# Minibinder design against a Paenibacillus barstar domain protein

The target was a barstar (barnase inhibitor) domain-containing protein from Paenibacillus.

Target sequence: MLSNIKELFGDLDFFSKQVAEADLSTIMFEKYDFSKGYMAIDTIFTKCDQFLNLKEAFAAIFCKELHDMHEWDISTQHSPDDLQWIKAIKEIWIPENYLKFEGIQLEFVDVNNFIKKVEYDLESLNVTKTAANNFFMKITENPEVIRLKKGHVYDKFFCQNNDYYFIYEWGIYA

Starting binder sequence: MKLSELLEVIREIREELSEALRNGASDRDLRRIADDIISRHAGDADDDDIAQIKRAVYKMVFYLRKELRR

Here is the predicted structure of the unmutated complex.
């Protein structure tokens, strides 16, 4: 898992092409999002069996995340069309979200520490066990965990278990 | 900058963007407001701080609009 993600960030031409070629209309995603005050948890799940390999799955999740958020960013900088979208991915979003400043962390995370963080984050948002049960069962089913980025006000992970690839992001912004 | 200072900047941005959204601000207005706030704090901020503020701002508009649609 880790070496494949490092290869993507080491080859932006390839990575941006993979993101641009993802066909979100044919890919099923599940989202579990929680927020309270200025704090939020964002997650995107996708089943492993939809992809030939991890690189395709990671690009598809990244594309999904950008599409869900780009409503604001695209409308202020670019017209949403294929050519401007591909250019924005390669020249703006991959660099600004993953490469500039603190950069990519790309390190394995101890599963027990990840689970403790998830429990702490849910508790901080007053999310009940019932509301979080399906989410918690999916996220804790023997995952391999990589931290993508960590700052003072966010922490972002890419994870894989037997059934799912998923992103877990915690942040102070809502 | 210190974490407490960073959190205050993010809270200030959220309050201004929230007020702008309640007043019907366009996406262009929101970008201008966000850029103005980031610019005001650039003198005290290093590149890491600016990046963290920008990430928070990009997510704020999404969550604030979701809150207003409730």
């Amino acid at each position: 898992m880790l070496s494949n993600i490092k290869e993507l960030f080491g080859d932006l031409d390839f990575f941006s092409k993979q993101v641009a070629e993802a066909d979100l209309s044919t890919i099923m995603f599940e989202k579990y999002d929680f927020s309270k005050g200025y704090m939020a948890i964002d997650t995107i799940f996708t089943k492993c069996d939809q992809f030939l390999n991890l690189k395709e799955a990671f690009a598809a999740i990244f594309c999904k995340e950008l599409h869900d958020m780009h409503e604001w960013d695209i409308s202020t900088q670019h017209s949403p069309d294929d050519l401007q979208w591909i250019k924005a991915i390669k020249e703006i979003w991959i660099p600004e979200n993953y490469l500039k400043f603190e950069g990519i962390q790309l390190e394995f995370v101890d599963v027990n520490n990840f689970i403790k963080k998830v429990e702490y984050d849910l508790e901080s948002l007053n999310v009940t066990k019932t509301a979080a049960n399906n989410f918690f069962m999916k996220i804790t089913e023997n995952p391999e965990v990589i931290r993508l980025k960590k700052g003072h006000v966010y922490d972002k992970f890419f994870c894989q278990n037997n059934d799912y690839y998923f992103i877990y992001e915690w942040g102070i912004y809502a | 900058m210190k974490l407490s200072e960073l959190l205050e900047v993010i809270r200030e941005i959220r309050e201004e963007l929230s007020e702008a959204l309640r007043n019907g601000a366009s996406d262009r207005d929101l970008r201008r407001i966000a850029d103005d706030i980031i610019s005001r704090h650039a003198g005290d901020a290093d590149d890491d701080d600016i990046a963290q503020i920008k990430r928070a701002v990009y997510k704020m508009v999404f969550y604030l609009r979701k809150e207003l649609r409730r």

All structures and binding effects described here were computed, not measured.

Step 1. Asp48Gln and Lys59Leu, both in the binder's third helix, lowered predicted affinity and were dropped. Neither the starting design nor this variant could be placed reliably on the target, so no contacts explained the difference.

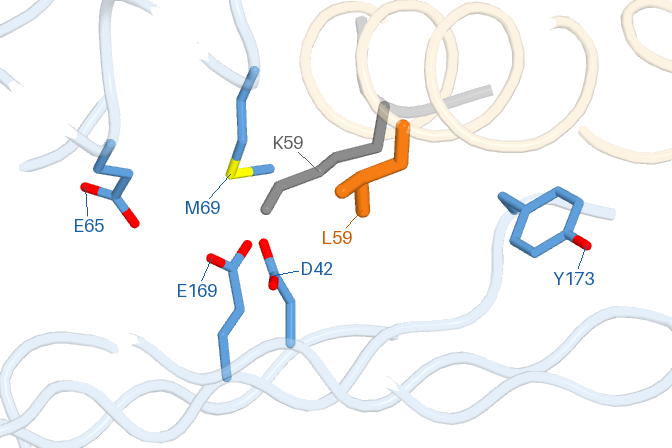
Lys59Leu near target Asp42, Met69, Glu169 and Tyr173, with the old side chain in gray, the new one in orange and target residues in blue. Dashes in these pictures mark polar contacts in a single prediction; only those that persist from model to model count as bonds in the text.

Step 2. With Arg14Tyr, Asp27Asn and Met60Ala, predicted affinity rose sharply, and this became the best design so far. The binder now had a well-defined position. Tyr14, in its first helix, lay against target Tyr38, Tyr173 and Ala174. Asn27, in the second, rested on target Trp72 and hydrogen-bonded to Ser75, while Ala60, in the third, touched target Tyr173. The new ring and the small alanine may together have accommodated Tyr173, though no swap was tested alone.

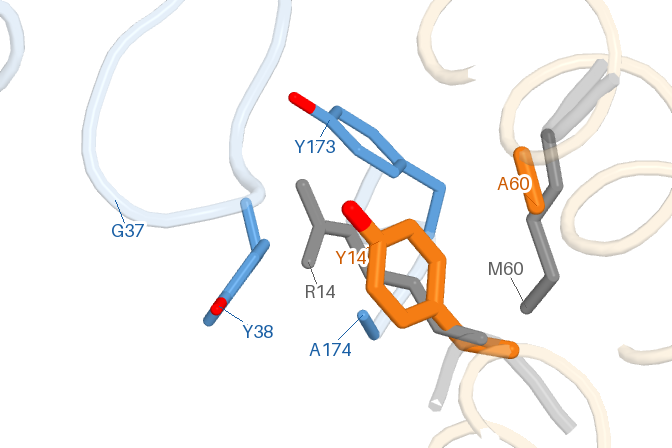
Arg14Tyr and Met60Ala with target Tyr38, Tyr173 and Ala174.

Step 3. Ala51Ile, Lys59Asn and Arg65His, all in the third helix, were strongly disfavored by the calculation and were discarded. The binding pose became uncertain. Binder Ala51 and Arg65 had made little contact, but Lys59 had formed salt bridges with target Asp42 and Glu169 and lain along Met69, Gly171 and Tyr173. Short, neutral asparagine could hardly replace it, making that swap the likeliest cause.

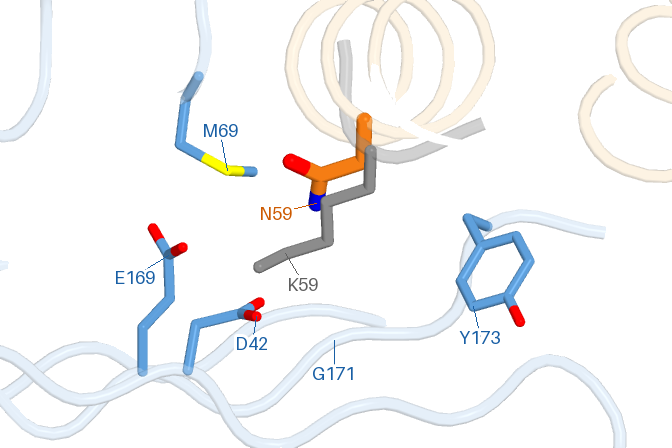
Lys59Asn, superimposed on the earlier design's pose, with target Asp42, Glu169 and Tyr173.

Step 4. Asp48Ile alone was predicted to bind more weakly and was not kept. Binder Asp48 had only grazed target Glu102, whereas isoleucine leaned on Phe101. Binder Leu6 also reached target His152, and binder Ala56 reached target Tyr173. These added contacts did not account for the decline.

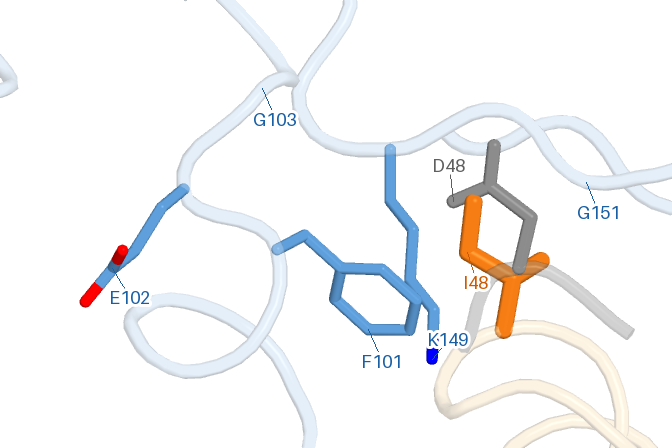
Asp48Ile beside target Phe101, Glu102 and Gly151.

Step 5. Tyr63Leu, in the third helix, caused a large fall in predicted affinity and was rejected. The tyrosine had covered target Ser35, Ala40 and Tyr173 and hydrogen-bonded to Asp42. With leucine, no dependable pose remained. This partly polar patch probably needed the reach of a flat ring, perhaps helped by its hydroxyl.

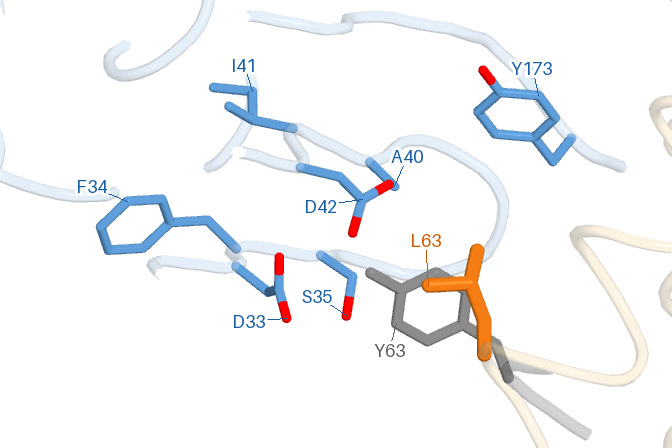
Tyr63Leu with target Ser35, Ala40, Asp42 and Tyr173.

Step 6. Lys59Trp increased predicted affinity and was carried forward. The lysine's salt bridges disappeared, but tryptophan lay against the same target residues, including Asp42 and Glu169, and added Ala40 and Trp170. Binder Tyr63 gained contact with target Asp33 while losing its hydrogen bond to Asp42. The broad indole ring apparently covered enough surface to outweigh the lost polar interactions.

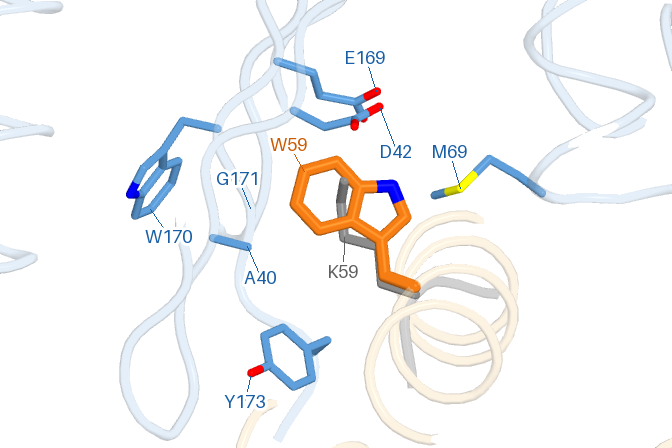
Lys59Trp among target Ala40, Asp42, Met69, Glu169, Trp170 and Tyr173.

Step 7. Tyr14Phe, Arg31Gln and Val57Leu, one in each helix, were predicted to be very harmful and were set aside. The binder could no longer be positioned with confidence. Its Tyr14 had touched target Tyr173 and Ala174, its Arg31 had formed a salt bridge with target Asp73, and its Val57 had sat against target Trp72. The missing hydroxyl, the lost charge or crowding by leucine could each have contributed.

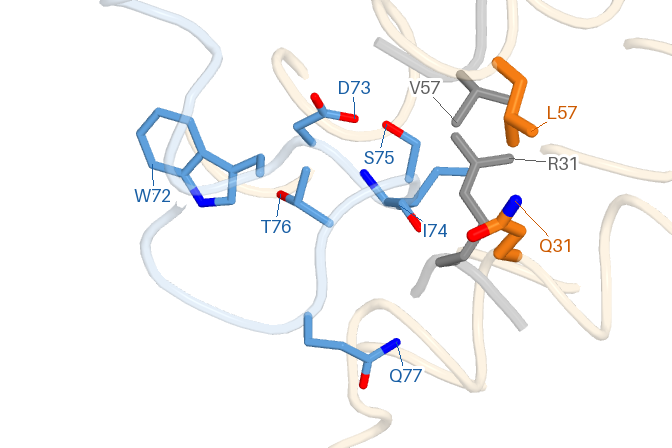
Arg31Gln and Val57Leu near target Trp72 and Asp73.

Step 8. Arg55Asp, in the third helix, made predicted affinity fall steeply, and the best design so far stood. Arginine had lain on target Tyr154 and formed a salt bridge with Glu169, despite the like charge of nearby Lys156. The variant had no reliable pose. In this design, which had neutral tryptophan at binder position 59, replacing the positive partner of target Glu169 with an acid may have been costly.

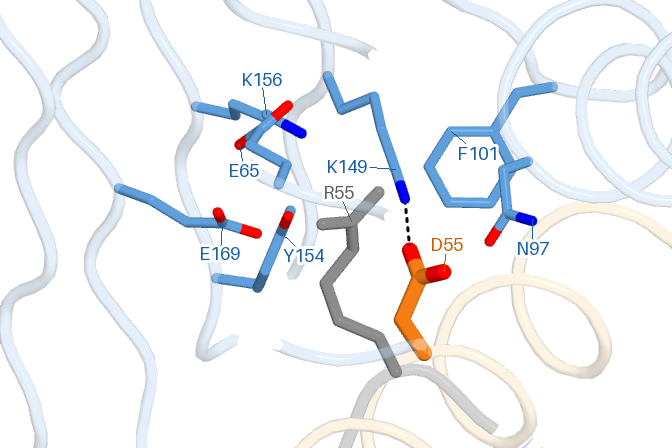
Arg55Asp with target Lys149, Tyr154, Lys156 and Glu169.

Step 9. With Asp48Ile and Trp59Met, the binder was predicted to bind much more weakly, and the pair was dropped. Methionine retained target Met69, Gly171 and Tyr173 but lost Ala40, Asp42, Glu169 and Trp170, and binder Tyr63 left target Asp33. Binder Ile48 touched target Glu102, and binder Arg55 gained a salt bridge with target Glu65. Methionine offered neither a broad ring nor a positive charge, a plausible cause, although Asp48Ile had also been unfavorable alone.

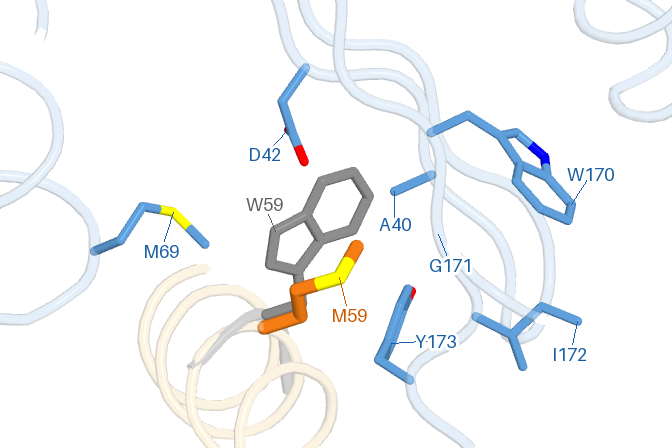
Trp59Met with target Ala40, Asp42, Met69, Trp170 and Tyr173.

Step 10. Asp48Ile together with Gln52Asp was favored by the calculation and gave a new best design so far. Binder position 48, previously without a steady contact, now lay against the target loop at Gly151 and His152. Binder Asp52 kept the glutamine's hydrogen bonds to the backbone of target His152 and Val153 but no longer reached Tyr154. Binder Arg55 lost its salt bridge with target Glu169 and gained a hydrogen bond to the Val153 backbone. Binder Trp59 picked up target Tyr154, while binder Leu6 and Ile10 left target Val153. Since isoleucine alone had been unfavorable in an earlier design, the shorter Asp52 may have helped it settle against the loop.

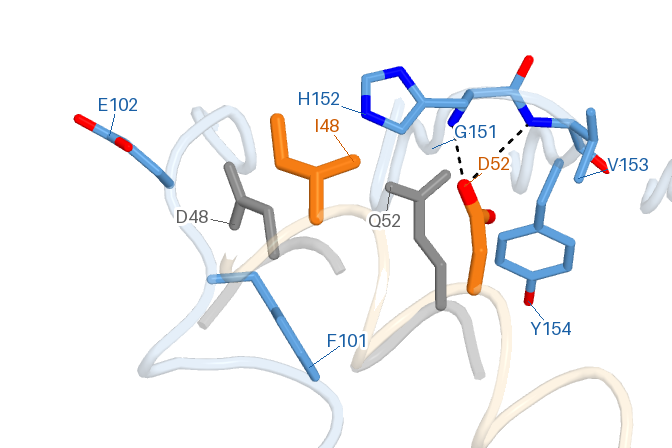
Gln52Asp and Asp48Ile with target Gly151, His152, Val153 and Tyr154.

Step 11. Glu16Ser, Arg55Asp and Trp59Lys raised predicted affinity, and all three were adopted. Binder position 16, in the first helix, made no steady contact before or after. Binder Asp55 gave up the arginine's hydrogen bonds to the backbone of target Val153 and Ile172, stayed on Tyr154 and formed a salt bridge with Lys149. Binder Lys59 covered less surface than tryptophan but restored the salt bridges to target Asp42 and Glu169. Binder Ala56 and Ala60 gained target Tyr173, and binder Tyr58 gained target Trp93, while binder Lys66 lost its salt bridge with target Asp33. The contrast with step 8 suggested that Asp55 worked once Lys59 could satisfy the target's acids, though other positions had changed too.

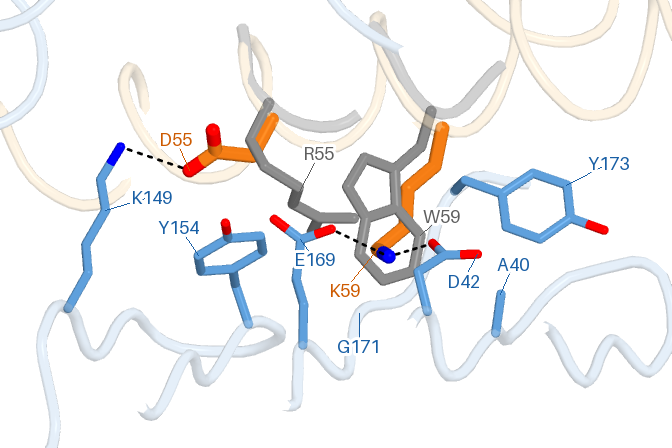
Trp59Lys and Arg55Asp with target Asp42, Lys149, Tyr154 and Glu169.

Step 12. Asp47Ser, in the third helix, left predicted affinity about the same and was not kept. Aspartate had only brushed target Phe101, whereas serine hydrogen-bonded to Glu102. Binder Tyr58 lost target Trp93, and binder Ala60 lost target Tyr173, possibly offsetting the new bond.

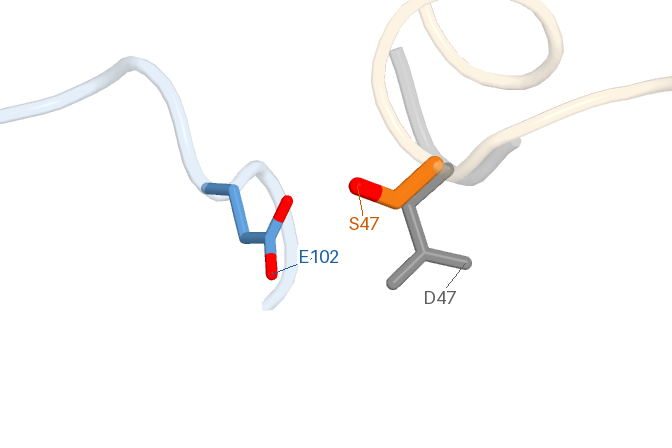
Asp47Ser beside target Glu102.

Step 13. Lys59Asn, Tyr63Val and Lys66Leu greatly decreased predicted affinity and were discarded. No trustworthy pose was found. Binder Lys66 had scarcely met target Asp33, but binder Lys59 and Tyr63 had both engaged target Asp42 and Tyr173. Shortening both probably stripped this patch of its main partners, in line with steps 3 and 5.

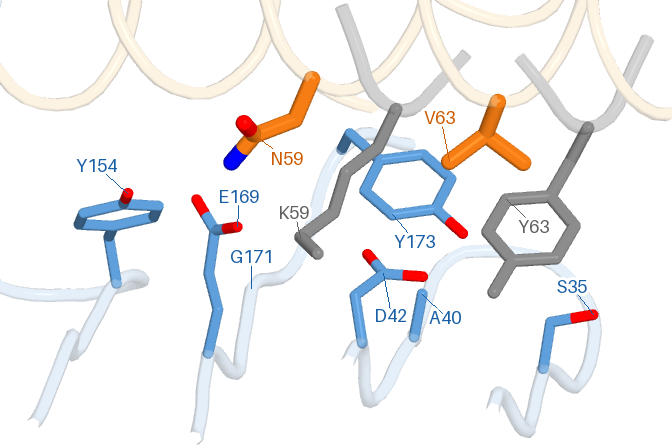
Lys59Asn and Tyr63Val with target Ser35, Asp42, Glu169 and Tyr173.

Step 14. Lys59Glu alone was heavily disfavored by the calculation and was rejected. The pose again became uncertain. The swap put a negative charge where lysine had paired with target Asp42 and Glu169, so attraction most likely turned into repulsion.

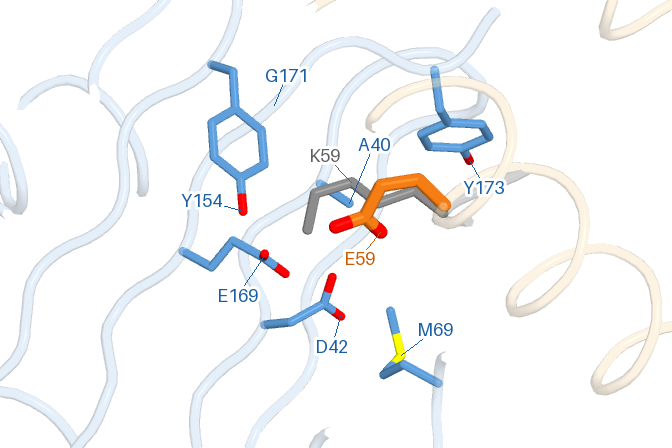
Lys59Glu, superimposed on the earlier design's pose, with target Asp42 and Glu169.

Step 15. Arg11Lys, in the first helix, was predicted to be harmless but no improvement, so arginine stayed. It had rested on target Ala174, which lysine only skimmed. The charge was preserved, and that contact seemed to matter little.

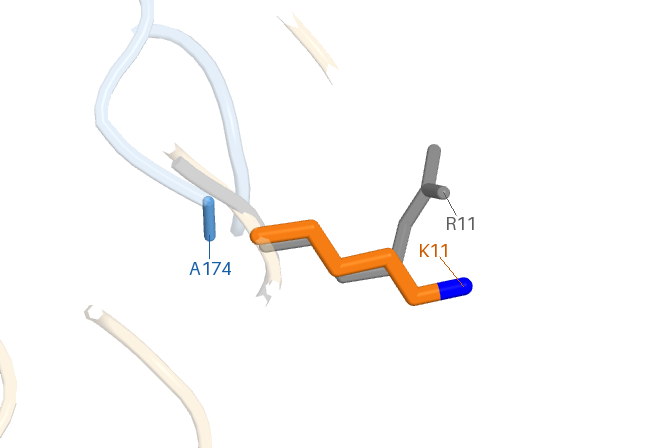
Arg11Lys beside target Ala174.

The best design overall came from step 11 and was predicted to bind far more tightly than the start, with a confidently modelled interface. It carried Arg14Tyr, Glu16Ser, Asp27Asn, Asp48Ile, Gln52Asp, Arg55Asp and Met60Ala, with position 59 back to lysine.

Final binder sequence: MKLSELLEVIREIYESLSEALRNGASNRDLRRIADDIISRHAGDADDIDIADIKDAVYKAVFYLRKELRR

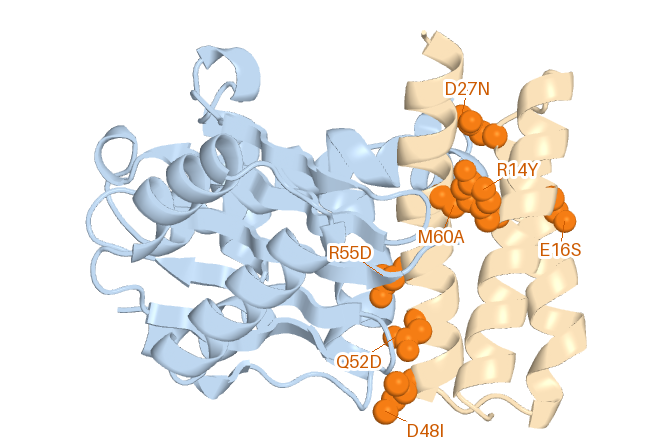
The final complex, with the target in pale blue, the binder in pale orange and side chains that differ from the start as orange spheres.

The predictions favored a binder whose third helix carried most of the interface. Position 59 needed either lysine, to pair with target Asp42 and Glu169, or tryptophan, to cover that patch. Position 63 preferred tyrosine, and binder Tyr14 and small Ala60 joined it around target Tyr173. Binder Ile48 and Asp52 were favored as a pair on the target's Gly151 to Val153 loop, and binder Asp55, facing target Lys149, only in the design that also had Lys59. Target Trp72 was met by binder Asn27, Leu30, Val57, Tyr58 and Val61, with binder Arg31 paired to target Asp73, although none of these was tested singly.

The clearest things to avoid, by the same predictions, were glutamate at binder position 59 and leucine at 63. Asparagine, leucine and methionine at 59 appeared only in disfavored combinations. Ile48 and Asp55 were each unfavorable when introduced alone, so their value appeared to depend on the surrounding residues.